Ranking minibinder variants against a bacterial EVE domain protein

The binder covered a stretch of the target's beta sheet rich in leucine, isoleucine and aromatic residues, along with a neighboring helix and several loops bearing charged side chains. The target was a bacterial EVE domain protein, and the 77-residue binder paired strands with its sheet and laid a long helix across it.

Target sequence: MKHWLFKTEPDVFSIDDLYKAPSRIAPWEGVRNYQARNFLRDSIQKGDLILFYHSRINPLSIVGIAEVAKPGYPDHFAFDPSHKYFDPKSKPENPTWYMVDIKFKKSFPNLLRRKK

Starting binder: MELKVIKIVNGRLVPDQEELKKMTDEELDKGKDEFIIWRDEDPEPDFESPEWRFLMGYTKTIYEYLNYLIDKMEAEQ

Predicted starting complex, target first:
Amino acid sequence: MKHWLFKTEPDVFSIDDLYKAPSRIAPWEGVRNYQARNFLRDSIQKGDLILFYHSRINPLSIVGIAEVAKPGYPDHFAFDPSHKYFDPKSKPENPTWYMVDIKFKKSFPNLLRRKK
Amino acid sequence: MELKVIKIVNGRLVPDQEELKKMTDEELDKGKDEFIIWRDEDPEPDFESPEWRFLMGYTKTIYEYLNYLIDKMEAEQ
């Protein structure tokens, strides 16, 4: 079982967004660097643990724990010319980019915007 | 259980910059196989910085500490 750190901006996707997602599972698409792509394609496994890290906040911080719900599969947004994550060199028959699904596990209670 | 190089700020784990400055290259190079995943629009980590070398080198230790802290906070039912 491996431990990963997933880095994202809270305005793009927050730990609260993951908590509120259907079944508390969400896709993690849009990885466009080869180092992380290789990890998603070749190394990450279902049940691996994730430190959820928020960038572009002050202070930069670790906010919760998730787990891999579905290991690496082709990032279909790379095939969609109208999408921000489009890559014309990625093809369904030979995908360049990969994504995973992650599931919420734990967070500090004050980060989940629930009242009463 | 306590890590001096990381602290709680407003219910978040934040690397302590003063304690990070005290870490040696040998300490920062300890540990391996900790991996960072980020999306295209998110800035690339500064992999040479002490902060990111710590986060990468100590991911399992940070996980264990975070898990303990959250469980402690949730223990009252």
């Amino acid at each position: 079982m491996k431990h990963w750190l997933f880095k994202t901006e809270p305005d793009v996707f927050s730990i609260d967004d993951l908590y509120k997602a259907p079944s508390r599972i969400a896709p993690w698409e849009g990885v466009r660097n080869y180092q992380a792509r290789n990890f998603l394609r070749d190394s990450i496994q279902k049940g691996d643990l994730i430190l959820f890290y928020h960038s572009r906040i002050n202070p930069l911080s670790i906010v919760g724990i998730a787990e891999v719900a579905k290991p690496g599969y082709p990032d279909h947004f790379a095939f969609d010319p109208s999408h921000k994550y489009f890559d014309p060199k990625s093809k369904p028959e030979n995908p360049t980019w990969y994504m995973v699904d992650i599931k919420f596990k734990k967070s500090f209670p004050n980060l989940l915007r629930r009242k009463k | 259980m306590e890590l001096k190089v990381i602290k709680i700020v407003n219910g978040r784990l934040v690397p302590d910059q003063e304690e990070l400055k005290k870490m040696t290259d040998e300490e920062l190079d300890k540990g391996k196989d900790e991996f960072i995943i980020w999306r295209d629009e998110d800035p690339e980590p500064d992999f040479e910085s002490p902060e990111w070398r710590f986060l990468m080198g100590y991911t399992k230790t940070i996980y264990e500490y975070l898990n303990y802290l959250i469980d402690k906070m949730e223990a009252e039912q």

All structures and binding outcomes here were computed by a prediction model, and none came from an experiment. Each mutant was made from the incumbent, meaning the best design up to that point. Changed residues always belong to the binder, and the partners they touch belong to the target.

1. The first mutant changed glutamate 34 to serine, in a loop where the glutamate only grazed the target's His3. Predicted binding was stronger, and this became the incumbent. Ser34 hydrogen bonded to the backbone of His3, and elsewhere binder Glu41 gained a salt bridge to Lys84. A short side chain probably placed its hydroxyl well for the target's backbone, where the longer glutamate had little to offer.

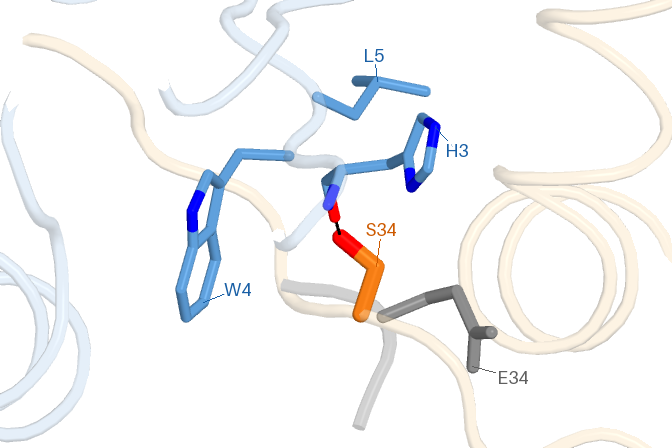
Glutamate 34 to serine, with the old side chain in gray, the new one in orange, and target His3, Trp4 and Leu5 in blue. Here and below, any dashes link polar atoms that lie close in one sampled model; only those that persist from model to model count as bonds in the text.

2. Arginine 12 to serine came with threonine 59 to histidine. Arg12, on the second strand, had lain against Ile57, Ser61, Val63 and Leu111, while Thr59, on the long helix, touched His3 and Leu51. The pair came out behind in the prediction. Ser12 had only a hydrogen bond to Ser61, whereas His59 added Trp4, Leu5 and a bond to the His3 backbone. Losing the arginine's long aliphatic stem may have been the cost, although neither change was tested alone.

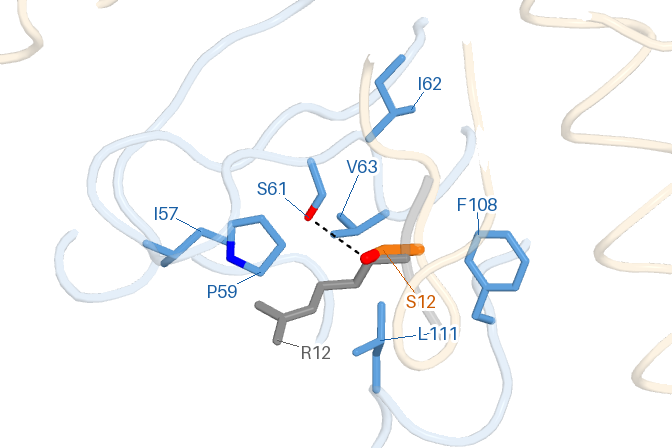
Arginine 12 to serine, near target Ile57, Ser61, Val63 and Leu111.

3. Glutamate 41 to arginine reversed the charge of a loop residue that touched Val12, hydrogen bonded to Tyr85 and formed a salt bridge with Lys84. The prediction hardly moved, so the incumbent stayed. Arg41 rested against Lys84, and its backbone bonded to Arg56. Either the glutamate's interactions were worth little or the new ones made up for them.

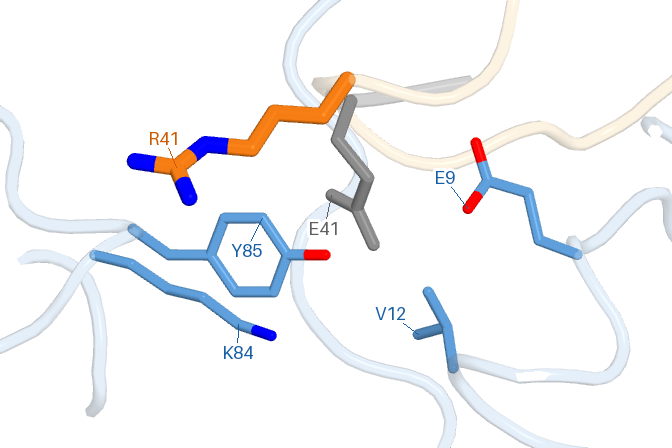
Glutamate 41 to arginine, with target Glu9, Val12, Lys84 and Tyr85.

4. Glycine 11 to aspartate added a side chain to a loop that had brushed Phe108, Asn110 and Leu111. By the model, this mutant was about as likely to bind as the incumbent, and it was not kept. Asp11 contacted Phe108 and hydrogen bonded to Asn110, but binder Asn10 lost its backbone bond to Asn110, which suggests an even trade.

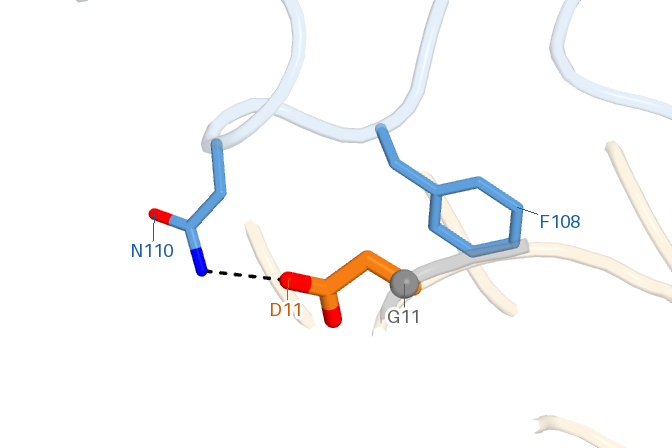
Glycine 11 to aspartate, beside target Phe108 and Asn110.

5. Glycine 31 to leucine altered a loop position with no lasting target contact. Predicted binding was essentially unchanged, and the glycine stayed. The leucine found no partner either, so its hydrophobic surface presumably added nothing to the interface.

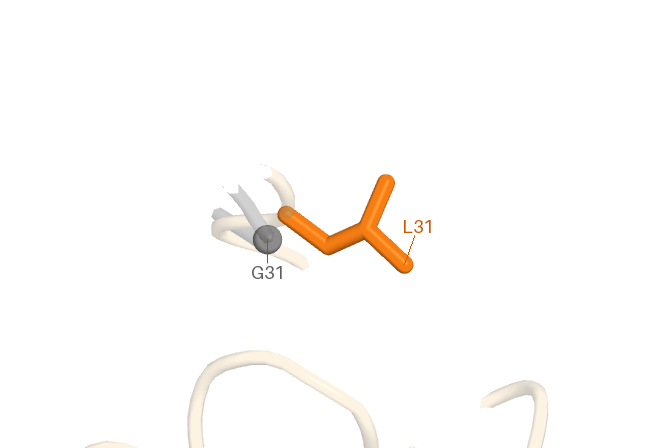
Glycine 31 to leucine, with no target residue near enough to draw.

6. Leucine 13 to tyrosine was combined with lysine 60 to phenylalanine. Leu13, on the second strand, had paired its backbone with Ile62 and touched Phe108, and Lys60 on the long helix leaned on His3. The model made this mutant less likely to bind. Phe60 still met His3, but Tyr13, though it touched Ile62, lost both the backbone pairing and Phe108. The larger ring may have disturbed the strand, but the effects of the two changes could not be separated.

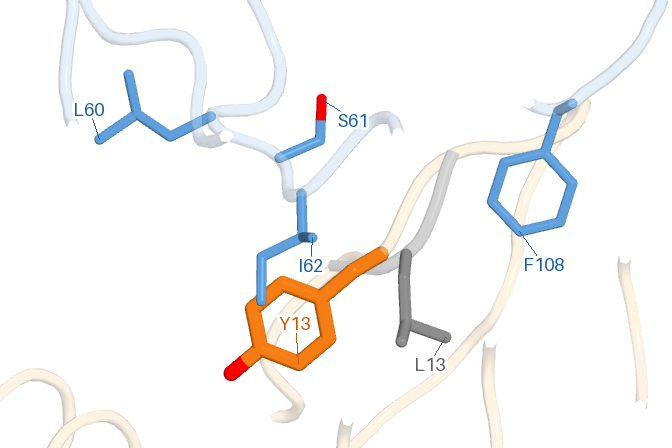
Leucine 13 to tyrosine, with target Leu60, Ser61, Ile62 and Phe108.

7. Glutamine 77 to lysine changed the binder's last residue, which had no consistent partner. The result was a tie in the prediction, leaving the incumbent in place. Lys77 also made no lasting contact, as might be expected of a loose chain end.

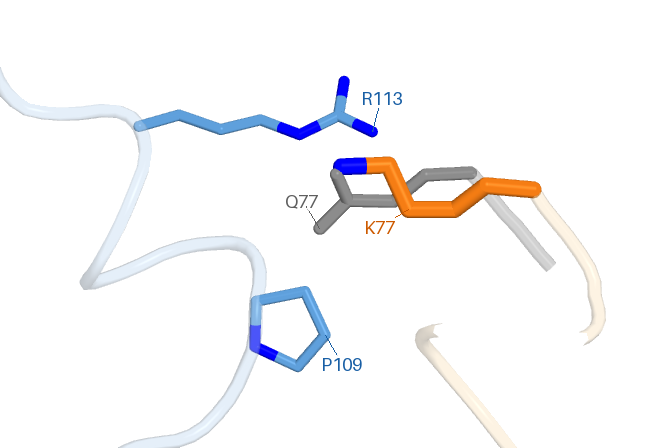
Glutamine 77 to lysine, near target Pro109 and Arg113.

8. Glutamate 41 to glutamine neutralized the loop residue that met Val12, Lys84 and Tyr85. Predicted binding held level, and the change was dropped. Gln41 kept only a contact with Tyr85, without the hydrogen bond. Together with the arginine mutant, this implied that charge here mattered little.

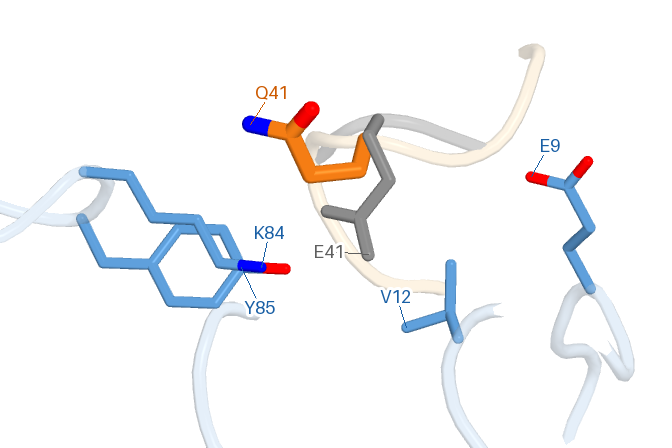
Glutamate 41 to glutamine, among target Glu9, Val12, Lys84 and Tyr85.

9. Aspartate 40 to leucine was paired with glutamine 77 to phenylalanine. Asp40, in a loop, had bonded backbone to backbone with Gly30 and touched Arg32, while Gln77 was free of the target. The mutant came out even in the prediction and was set aside. Leu40 kept those contacts and added Tyr85, and Phe77 reached Pro109. Position 40 probably worked mainly through its backbone, which leucine supplied equally well.

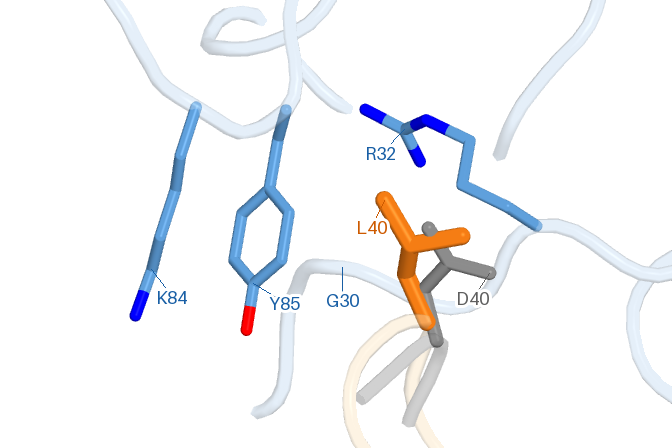
Aspartate 40 to leucine, with target Gly30, Arg32, Lys84 and Tyr85.

10. Phenylalanine 35 to glutamate came with aspartate 40 to leucine. Phe35, just before the third strand, had nestled against Trp4, Gln35, Ala36 and Phe39 and paired its backbone with Leu5; Asp40 met Gly30 and Arg32. The model found little difference, and the incumbent remained. Glu35 kept Trp4, Phe39 and the Leu5 pairing, while Leu40 again added Tyr85. Binder Ile37 picked up Trp4 and Phe39, perhaps compensating for the missing ring.

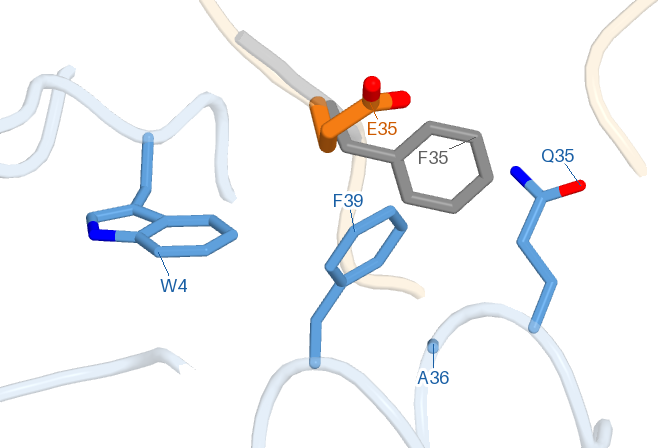
Phenylalanine 35 to glutamate, facing target Trp4, Gln35, Ala36 and Phe39.

11. Leucine 66 to alanine shortened a residue of the long helix that had pressed on Gly64, Ile65 and Phe108. This mutant came out ahead in the prediction and became the incumbent. Ala66 only skimmed Leu51, Ile65 and Phe108, while binder Tyr63 shifted from Leu51 to Ile50, binder Val9 reached Pro59 and binder Pro45 reached Lys7. The leucine may have been too bulky for the gap, so that trimming it let the binder settle.

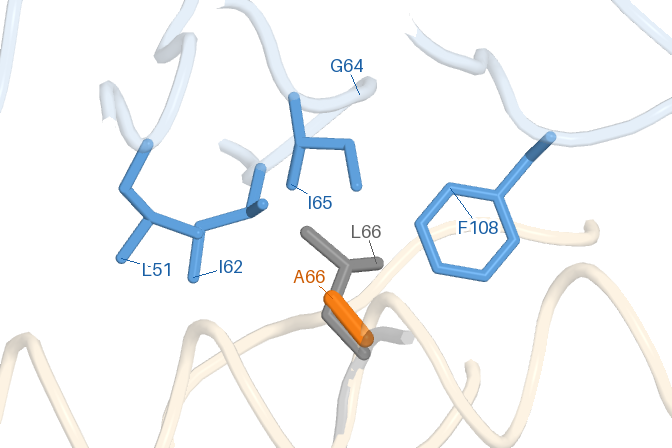
Leucine 66 to alanine, opposite target Leu51, Gly64, Ile65 and Phe108.

12. Isoleucine 6 to methionine was made alongside threonine 59 to methionine. Ile6, on the first strand, had marginal contact with Ile62, and Thr59 by now touched His3, Trp4 and Leu51. Predicted binding strengthened, and both changes were carried forward. Met6 remained marginal, whereas Met59 kept the threonine's partners and extended to Leu5. A flexible hydrophobic chain spreading over the sheet is a plausible reason, though this mutant could not apportion the credit.

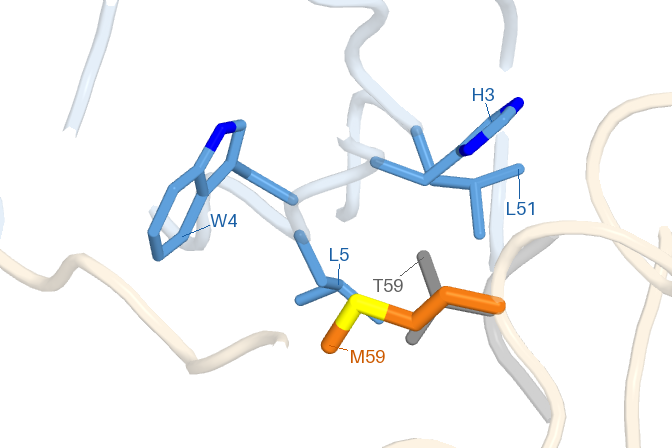
Threonine 59 to methionine, over target His3, Trp4, Leu5 and Leu51.

13. Phenylalanine 35 to valine accompanied glutamate 74 to phenylalanine. Phe35 still met Trp4, Leu5 and the target's helix, and Glu74, late in the long helix, scarcely reached Ser107 and Pro109. Binding was predicted to be weaker. Phe74 rested on Pro109, while Val35 kept Trp4 and Phe39 but lost Gln35, Ala36 and the backbone bond to Leu5. Since the tolerated glutamate at 35 had preserved that bond, its loss was a reasonable suspect, though Phe74 could also have contributed.

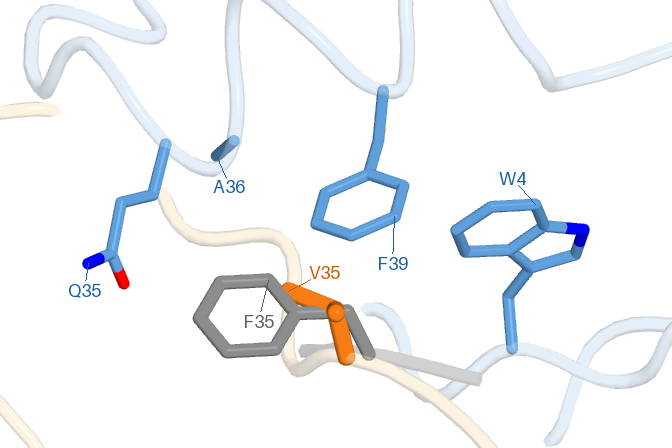
Phenylalanine 35 to valine, with target Trp4, Gln35, Ala36 and Phe39.

14. Asparagine 10 to phenylalanine put a ring on a loop residue that touched Pro59. The mutant was neither ahead nor behind in the prediction and was not adopted. Phe10 likewise touched only Pro59, so the extra bulk apparently found nothing more to cover.

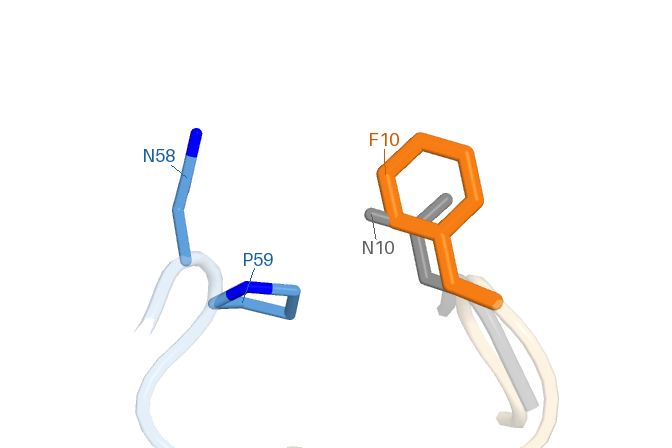
Asparagine 10 to phenylalanine, next to target Asn58 and Pro59.

15. Arginine 12 to phenylalanine was joined by tyrosine 63 to phenylalanine. Arg12 had stretched along Ile57, Ser61, Val63 and Leu111, and Tyr63 on the long helix covered His3, Leu49, Ile50, Leu51 and Ile65. By the model, the pair was less likely to bind. Phe63 kept the same partners, and Phe12 exchanged Ile57 for Phe108 and Asn110. The contacts did not explain the decline, although both mutants that replaced Arg12 fell behind.

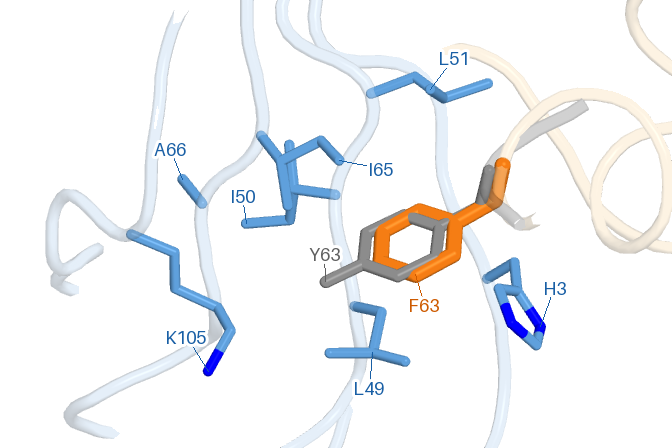
Tyrosine 63 to phenylalanine, against target His3, Leu49, Ile50, Leu51 and Ile65.

16. Methionine 59 to isoleucine introduced a branched side chain where the methionine lay across His3, Trp4, Leu5 and Leu51. Predicted binding weakened. Ile59 touched the same residues, but binder Ser34 lost its bond to His3, and binder Phe35 lost Gln35 and Ala36. Branching close to the backbone, which threonine shares, probably fitted this spot less well and disturbed the nearby loop.

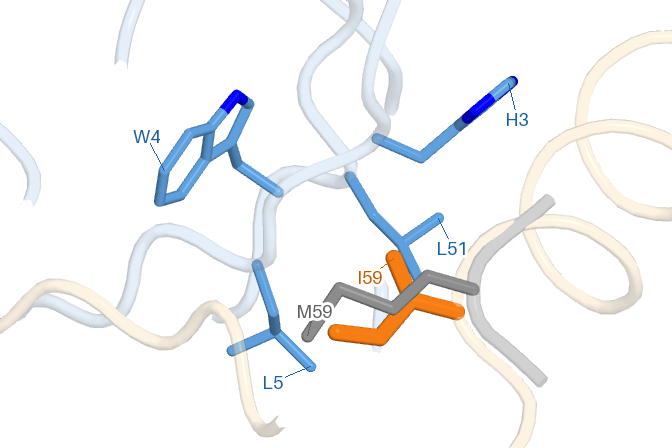
Methionine 59 to isoleucine, with target His3, Trp4, Leu5 and Leu51.

17. Threonine 24 to serine, at a loop position with no stable target contact, was combined with methionine 59 to isoleucine, on the same patch of sheet as before. This mutant also trailed the incumbent in the prediction. Ser24 found no partner, and the losses at binder Ser34 and Phe35 recurred. The isoleucine was the likely cause, having had that effect alone.

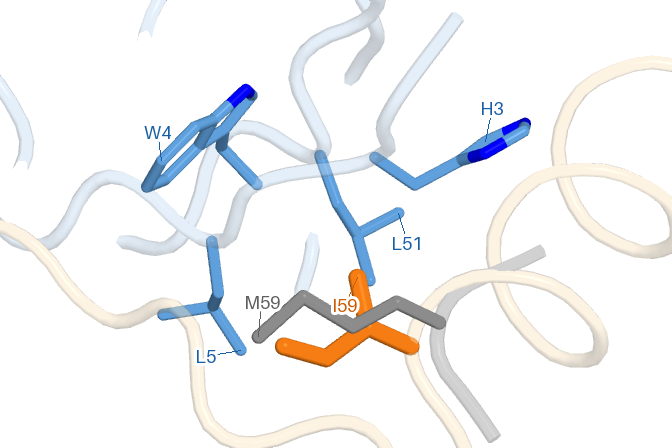
Methionine 59 to isoleucine, beside target His3, Trp4, Leu5 and Leu51.

The best design overall was mutant 12, which carried isoleucine 6 to methionine, glutamate 34 to serine, threonine 59 to methionine and leucine 66 to alanine. Its predicted binding was far stronger than that of the start, and its interface was modelled with confidence.

Final binder: MELKVMKIVNGRLVPDQEELKKMTDEELDKGKDSFIIWRDEDPEPDFESPEWRFLMGYMKTIYEYANYLIDKMEAEQ

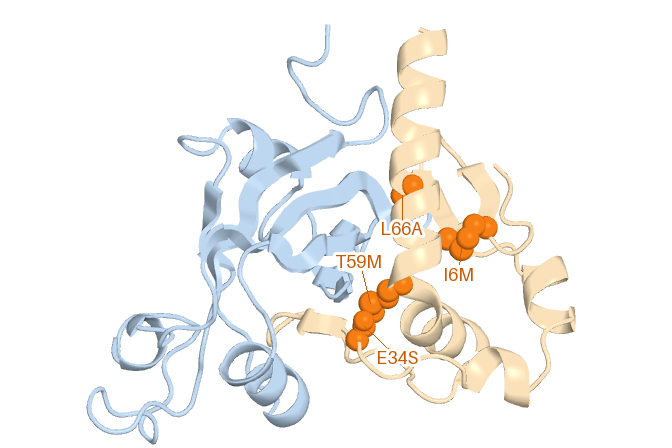
The final complex, with the target in pale blue, the binder in pale orange and the side chains that differ from the start as orange spheres.

The predictions favored a binder that kept its backbone pairing with the target: Leu13 with target Ile62, Phe35 and Ile37 with target Leu5 and Lys7, and position 40 with target Gly30. Around that frame, binder Ile37, Trp52, Tyr63 and Ile70 supplied hydrophobic contact, and binder Asp42 and Asp71 formed salt bridges with target Lys7 and Lys106, though none of these was varied alone.

Among the binder's side chains, the model preferred a small hydrogen bond donor at 34, flexible methionine over branched isoleucine at 59, and a small residue at 66. Arg12 and Leu13 seemed worth keeping, and valine at 35 worth avoiding, but that evidence came only from double mutants. Altering charge or adding bulk at loop positions 10, 11, 31, 40, 41 and 77 brought no predicted gain, even when it added contacts.